# Editing a nanobody against a YbaB/EbfC family protein

The target is a YbaB/EbfC family nucleoid-associated protein from a Candidatus Dojkabacteria bacterium, possibly a single domain of it. The site is mostly helical, with some strand and loop, and lies largely toward the C-terminus.

Target sequence: MGIMNVPKAMYKAQQAKKQMSKIQVAGTSGSVSILMNGLNEIVEIEIDEEGLTDSDTISRDEFEKILKKLKDQFKNAMSDAKEQLEKEMMNSANLDDIKEMLGL

Starting nanobody: EVQLLESGGGLVQPGGSLRLSCAASGRTDGILWMAWFRQAPGKERELVSEIDRDGTIKYADSVKGRFTISRDNSKNTLYLQMNSLKPEDTAVYYCNALTYSDLGFQLYWGQGTLVTVSS

A model of the two together, with the target as the first chain:
């Protein structure tokens, strides 16, 4: 990676990052879904509120239980998303894109 | 984290052979790609040979037909068999691994092993 090719190398690295960001996986647990991409970034978090409660009102005790449940589901969904992403990257990632992204 | 330890360098006469080893330890199940690089005195580091997770192998033109890369996945060890060595092969040879984990992509380098080809 020579100095004379820095602008071209930066352009190729940026395009390689764009391709890696198109690789996306979802992790889920209960009401929580987390979408992650090949750059190990969280793209979206979805929470199915109806799966937590379908009542118009809830007590403070019920609210606290829902929050605890949601925290556990988020942790589990993150773990699932990371596992799915590792599998996808190990099996499907384009090594030429990765090399260009890292300047190799 | 991955640690890479090279061995097998030394002094050899032209036409001789050496076998380099690179033992990988730590979190090695995320390794996507391993490679040998070398850096000769006064020159930039250059790729010598690489092997990816699927077993696809590539060589620099200057070493094709003389060097053979291989990997023993059960031992997490990368090898470079160097035959018909020439004085221009004199360099520090480095092992390199590309990994993916929950920390993203990471590159790891060994400390290097010196190969000197001289009569």
């Amino acid at each position: 990676m020579g100095i004379m090719n820095v602008p071209k190398a930066m352009y190729k690295a940026q395009q390689a990052k764009k391709q890696m960001s198109k690789i996306q996986v979802a992790g889920t647990s209960g009401s929580v879904s987390i979408l992650m991409n090949g750059l190990n970034e969280i793209v979206e978090i979805e929470i199915d509120e109806e799966g937590l409660t379908d009542s118009d009102t809830i007590s403070r005790d019920e609210f606290e239980k829902i929050l605890k449940k949601l925290k556990d589901q988020f942790k589990n969904a993150m773990s699932d998303a990371k596992e799915q992403l590792e599998k996808e990257m190990m099996n499907s990632a384009n090594l030429d894109d990765i090399k260009e992204m890292l300047g190799l | 984290e991955v640690q890479l330890l090279e061995s097998g360098g030394g002094l050899v006469q032209p036409g001789g052979s050496l076998r380099l080893s690179c033992a990988a330890s730590g979190r090695t199940d995320g390794i996507l790609w391993m490679a040998w690089f070398r850096q000769a005195p006064g020159k930039e580091r250059e790729l010598v040979s690489e092997i990816d997770r699927d077993g696809t192998i590539k060589y620099a033109d200057s070493v094709k037909g003389r060097f053979t890369i291989s990997r023993d996945n059960s031992k997490n060890t990368l090898y470079l068999q160097m035959n018909s060595l020439k004085p221009e092969d004199t360099a520090v040879y480095y092992c390199n691994a590309l990994t993916y984990s929950d920390l993203g992509f990471q590159l790891y380098w060994g400390q290097g092993t010196l190969v000197t080809v001289s009569s």

Numbering runs sequentially along each chain and follows no antibody scheme. Every structure and binding outcome here is a computed prediction, untested by experiment. Each round edits the parent sequence, the best design so far, and is compared with it.

## Round 1: E to Y at position 50, R to F at position 53

The starting nanobody has no reliable placement on the target, so its CDR2 residues E50 and R53 have no known partners. Making both aromatic is predicted to hurt binding. The placement stays uncertain, leaving no contacts to explain the loss, and both edits are dropped.

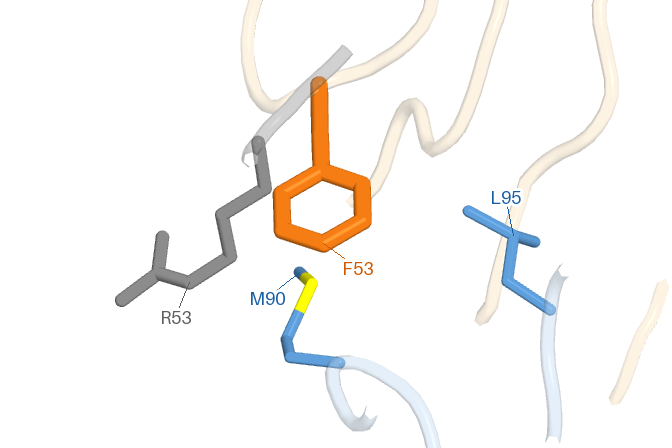
R to F at position 53 near target M90 and L95, with the old side chain gray, the new one orange and target residues blue. Dashes in these pictures mark polar contacts in a single prediction; only those that persist from model to model count as bonds in the text.

## Round 2: F to L at position 105

Binder F105, in CDR3, also has no assignable contacts. After the edit to leucine, predicted affinity is about the same. Without a settled complex this says little about the ring's role, and phenylalanine stays.

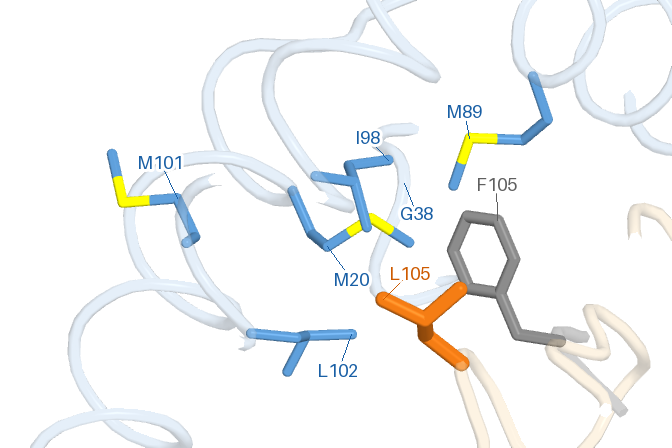
F to L at position 105, with target M20, M89, I98 and L102.

## Round 3: Y to F at position 100

This edit removes the hydroxyl from binder Y100, a CDR3 residue with no established partners. The variant is modelled as roughly equivalent to the parent sequence. Its docking remains unresolved, and tyrosine is kept.

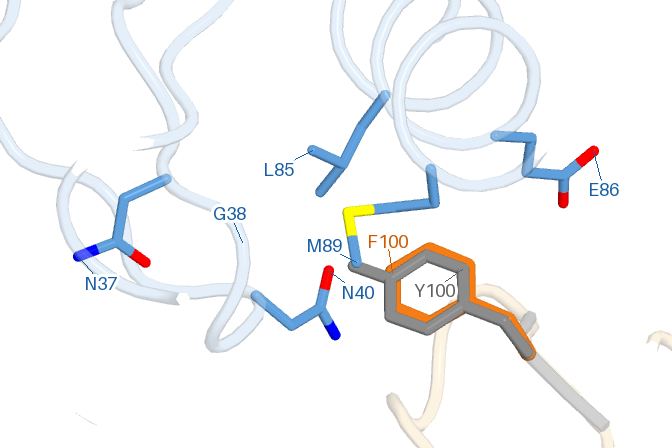
Y to F at position 100, with target N40, L85, E86 and M89.

## Round 4: L to Y at position 98

Consider a larger, aromatic side chain for binder L98 in CDR3, whose contacts are likewise unknown. It hurts predicted binding. No dependable structure shows why, and the edit is discarded.

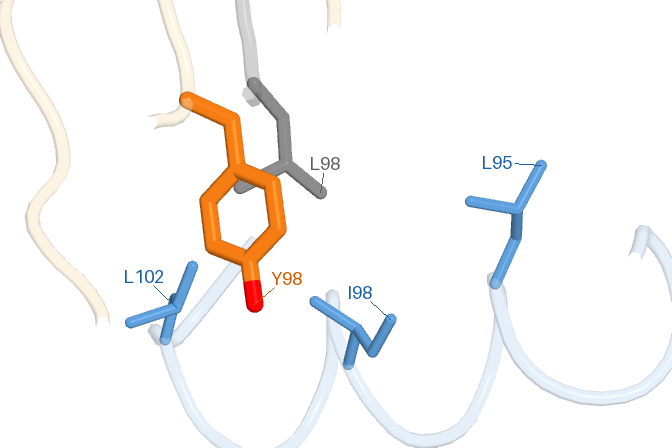
L to Y at position 98, with target L95, I98 and L102.

## Round 5: G to K at position 30

Binder G30, in CDR1, has no side chain and no defined contacts. After the edit to lysine, predicted affinity is higher. The nanobody now takes a credible position, with K30 lying against target E86 and forming a salt bridge to it. The charge pair plausibly anchors the loop, and the edit enters the parent sequence.

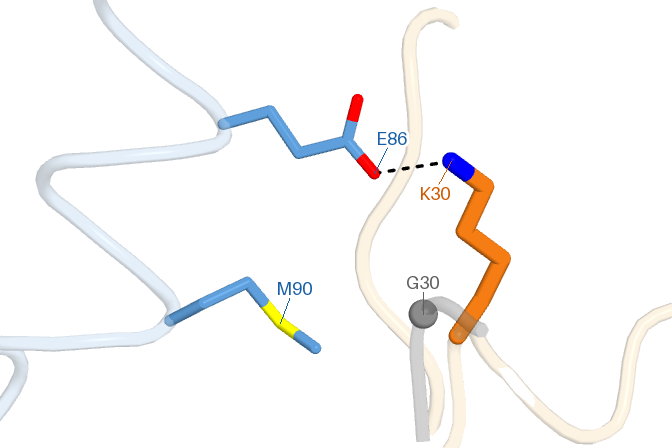
G to K at position 30, with target E86 and M90.

## Round 6: L to R at position 32

Binder L32, in CDR1, rests against target M90. The arginine variant is modelled as a greatly improved binder. R32 keeps that contact and hydrogen-bonds to the backbone of target M89 and A93. Its long stem probably does leucine's job while its tip reaches carbonyl oxygens that leucine cannot bond to. Elsewhere, binder K58 loses an unfavorable closeness to target K99, and binder F105 leaves target M101. The edit is carried forward.

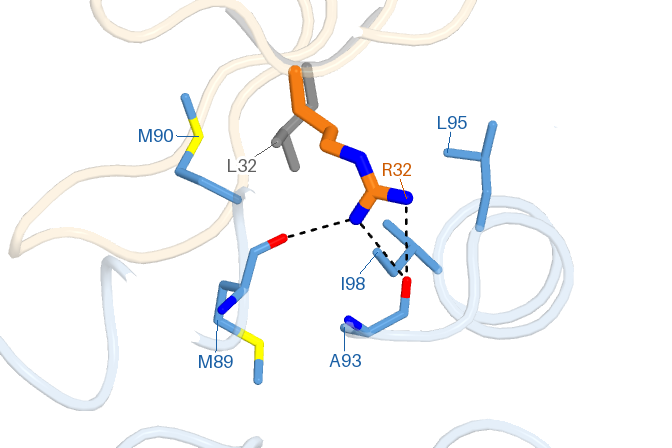
L to R at position 32, with target M89, M90 and A93.

## Round 7: N to Q at position 96, F to L at position 105

In CDR3, binder N96 grazes target L104, while binder F105 lies against target M20, M89, I98 and L102. Together, the edits badly hurt predicted binding. Q96 still only grazes its neighbor, L105 loses target M20, and binder L98 loses target I98, although binder R32 gains target L95. Leucine may underfill the hydrophobic patch now that the nanobody is seated, but the two effects cannot be separated. Neither edit is kept.

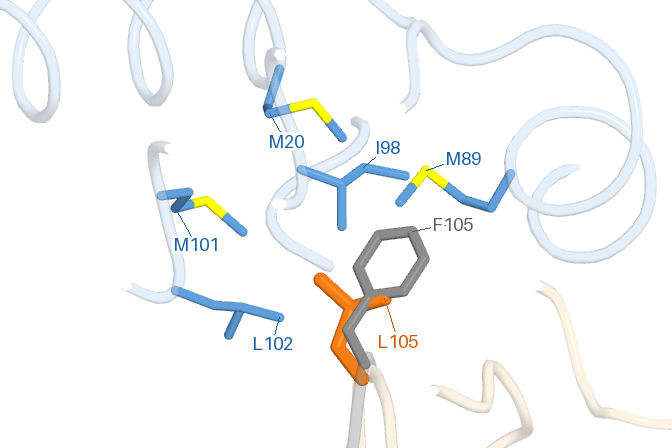
F to L at position 105, with target M20, M89, I98 and L102.

## Round 8: E to W at position 50, D to W at position 102

Binder E50 forms a salt bridge with target K99, and binder D102, in CDR3, brushes target N40 and K82. After both become tryptophan, predicted affinity is much lower. W50 lies against target L95 and K99, while W102 meets target K82 and makes a backbone hydrogen bond to target N40. The added contacts may not repay the lost salt bridge, though either bulky ring could be at fault. Both are dropped.

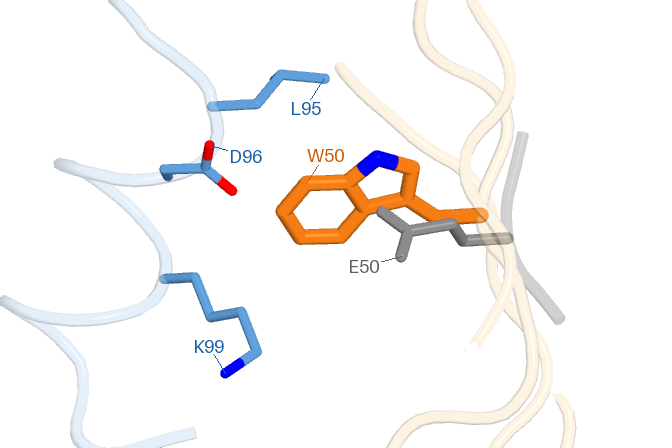
E to W at position 50, with target L95, D96 and K99.

## Round 9: D to N at position 52

Binder D52, in CDR2, sits against target L95. The asparagine variant is computed to be a weaker binder. N52 keeps the contact, and binder R32 even adds a hydrogen bond to the backbone of target M90, so the contacts do not explain the loss. Aspartate stays.

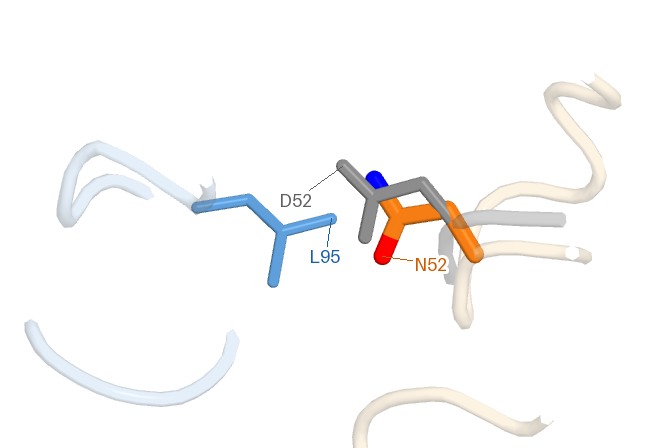
D to N at position 52, with target L95.

## Round 10: N to V at position 96, G to K at position 104

Here binder N96 lightly touches target L104, and binder G104, also in CDR3, skims target N40. The pair of edits helps predicted binding. Neither new side chain holds a lasting contact, but their neighbors shift. Binder L103 settles against target N40 with a backbone hydrogen bond, and binder L98 trades target I98 for target L102. Binder Y100 and L107 release target L85 and L102, respectively. The gain may come from reshaping CDR3, and neither edit can take sole credit. Both enter the parent sequence.

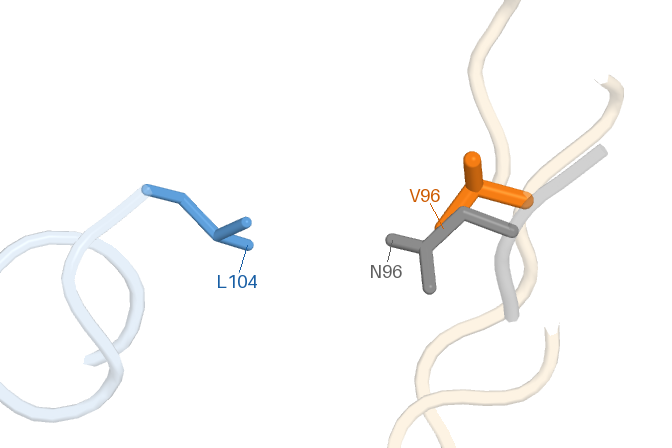
N to V at position 96, with target L104.

## Round 11: Y to I at position 100

Binder Y100 lies across target E86 and M89. After the edit to isoleucine, predicted affinity is lower. I100 keeps target M89 but exchanges E86 for M90, and new contacts elsewhere, including a backbone hydrogen bond from binder D102 to target E86, do not make up the difference. A flat ring probably covers this helix better than a branched chain. Tyrosine stays.

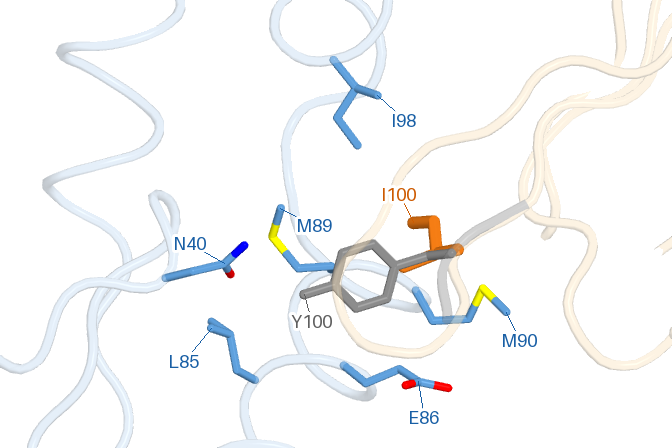
Y to I at position 100, with target E86, M89 and M90.

## Round 12: Y to L at position 100, F to K at position 105

Binder Y100 covers target E86 and M89, and binder F105 covers target M89, I98 and L102. The doubly edited variant is modelled as a severely compromised binder. It no longer has a reliable placement. Removing both rings and putting a charge by a hydrophobic patch could account for this, with each edit's share unknown. Both are discarded.

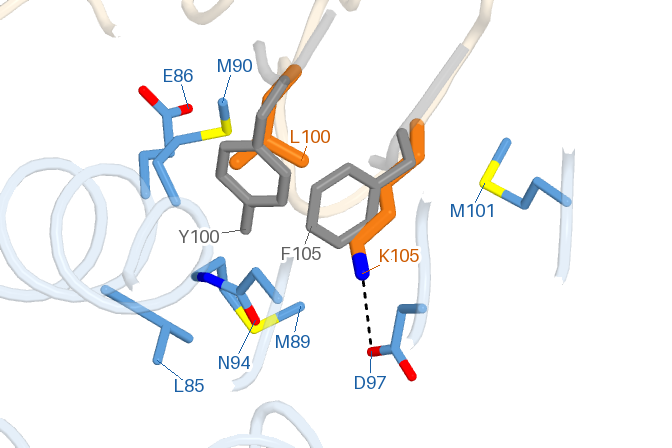
Y to L at position 100 and F to K at position 105, with target L85, E86, M89 and M90.

## Round 13: D to S at position 29, F to N at position 105

Take binder D29, which brushes target M90 from CDR1, together with binder F105 on its hydrophobic patch. These edits sharply reduce predicted binding. S29 holds no steady contact, and N105 retains only target I98. Binder R32 shifts a backbone bond from target A93 to N91, and binder K58 approaches the like-charged target K99. A small polar residue probably suits the patch poorly, though the serine may contribute. Neither is kept.

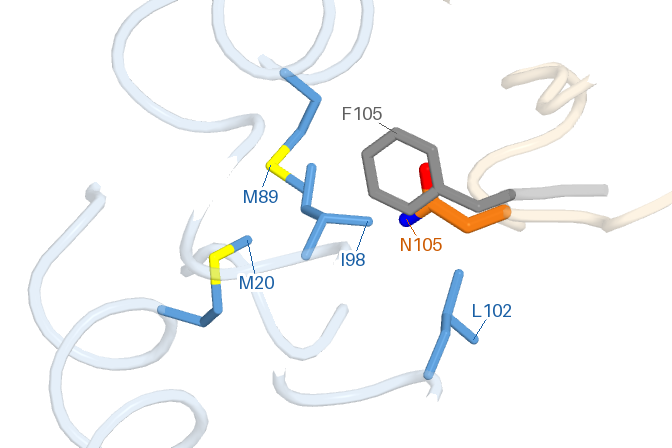
F to N at position 105, with target M89, I98 and L102.

## Round 14: R to M at position 32, L to F at position 107

Binder R32 bonds to the backbone of target M89 and A93 and leans on M90, while binder L107, in CDR3, touches target L104. After both edits, predicted affinity is far lower. M32 meets target M90 and I98 but loses the hydrogen bonds. F107 adds target L102, which binder L98 gives up, and binder K58 again nears target K99. The missing bonds are a plausible cause, although the new ring may share the blame. Both edits are dropped.

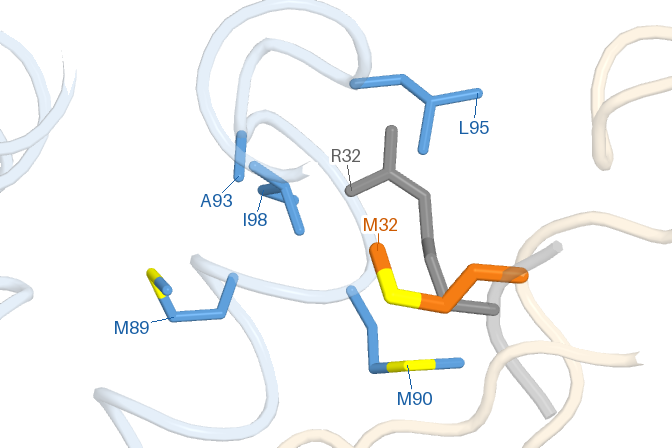
R to M at position 32, with target M89, M90, A93 and I98.

## Round 15: L to Q at position 103

Binder L103, in CDR3, rests on target N40 and K82, with a backbone hydrogen bond to N40. The glutamine variant is predicted to bind about as well as the parent sequence. Q103 keeps these contacts and adds hydrogen bonds to both residues, while binder L98 loses target L102. The new bonds may merely replace bonds to water. Leucine stays.

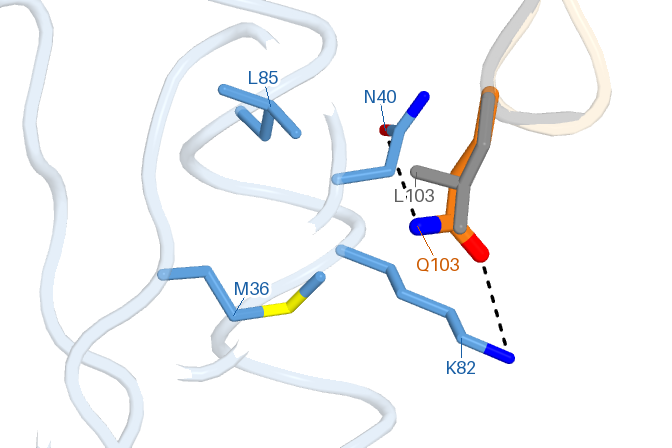
L to Q at position 103, with target N40 and K82.

## Round 16: R to L at position 32

Now binder R32, with its bonds to target M89 and A93 and its contact with M90, reverts alone to leucine. This hurts predicted binding. L32 still touches target M90 but cannot make the hydrogen bonds, supporting the inference that they are arginine's advantage. Arginine stays.

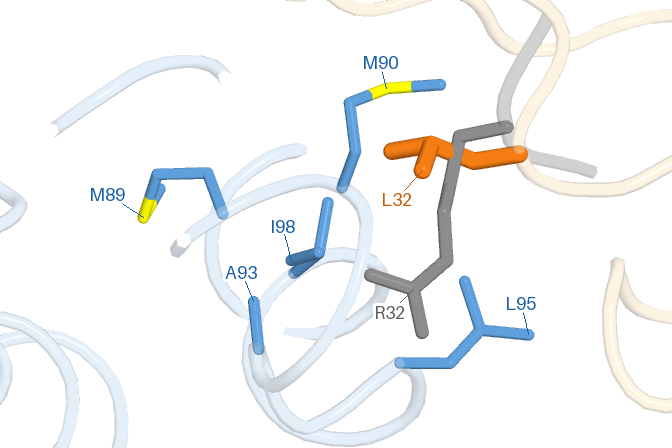
R to L at position 32, with target M89, M90 and A93.

## Round 17: F to Y at position 105

Binder F105 sits against target M89, I98 and L102. After the edit to tyrosine, predicted affinity is lower. Y105 touches the same residues, so the cost may lie in bringing a hydroxyl into nonpolar surroundings. The edit is not kept.

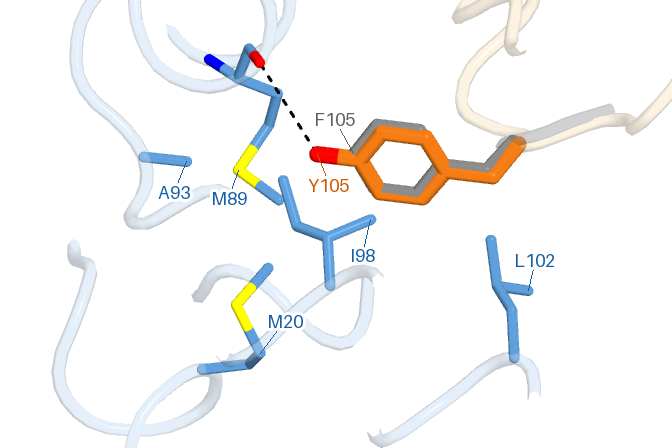
F to Y at position 105, with target M89, I98 and L102.

## Round 18: R to V at position 53

Binder R53 lies against target M90. The valine variant is modelled as a poorer binder. V53 makes only glancing contact with that methionine, probably because it lacks arginine's reach. Arginine stays.

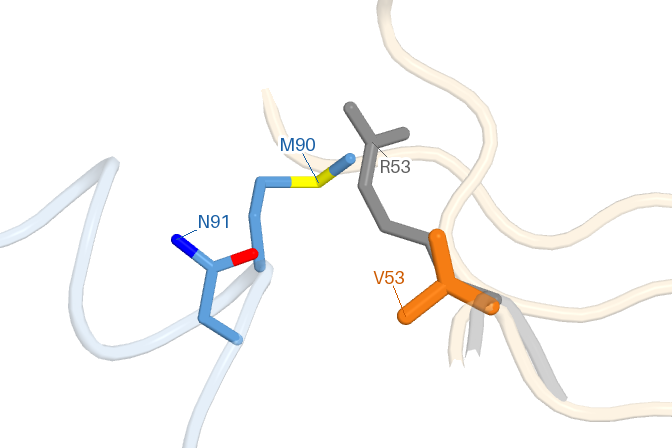
R to V at position 53, with target M90 and N91.

## The resulting nanobody

The best design comes from round 10 and carries G to K at position 30, L to R at position 32, N to V at position 96 and G to K at position 104. It is predicted to bind far better than the start, with a confidently modelled interface.

Final sequence: EVQLLESGGGLVQPGGSLRLSCAASGRTDKIRWMAWFRQAPGKERELVSEIDRDGTIKYADSVKGRFTISRDNSKNTLYLQMNSLKPEDTAVYYCVALTYSDLKFQLYWGQGTLVTVSS

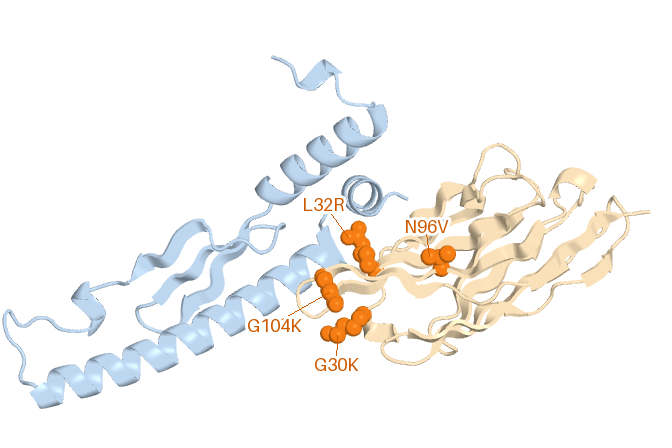
The final complex, with the target pale blue, the binder pale orange and the side chains that differ from the start as orange spheres.

## What this target wants

The predictions favor hydrophobic cover held in place by specific polar contacts. Target M89, I98 and L102 suit a nonpolar ring at binder position 105, and target E86 and M89 suit an aromatic residue at binder position 100. Binder W33, D52, L98 and L107 complete the cover over target L95, K99, L102 and L104.

Around that surface, the models favor lysine at binder position 30 for target E86, arginine at 32 for the backbone of target M89 and A93, and a long side chain at 53 for target M90. Binder E50 and K58 pair with target K99 and D96, respectively. Binder position 103 bonds to target N40 through its backbone and accepts leucine or glutamine.

The predictions argue against smaller or more polar residues at binder position 105, purely hydrophobic ones at 32, neutralizing D52, and giving up a salt bridge for bulk. Extra contacts alone do not reliably improve predicted binding.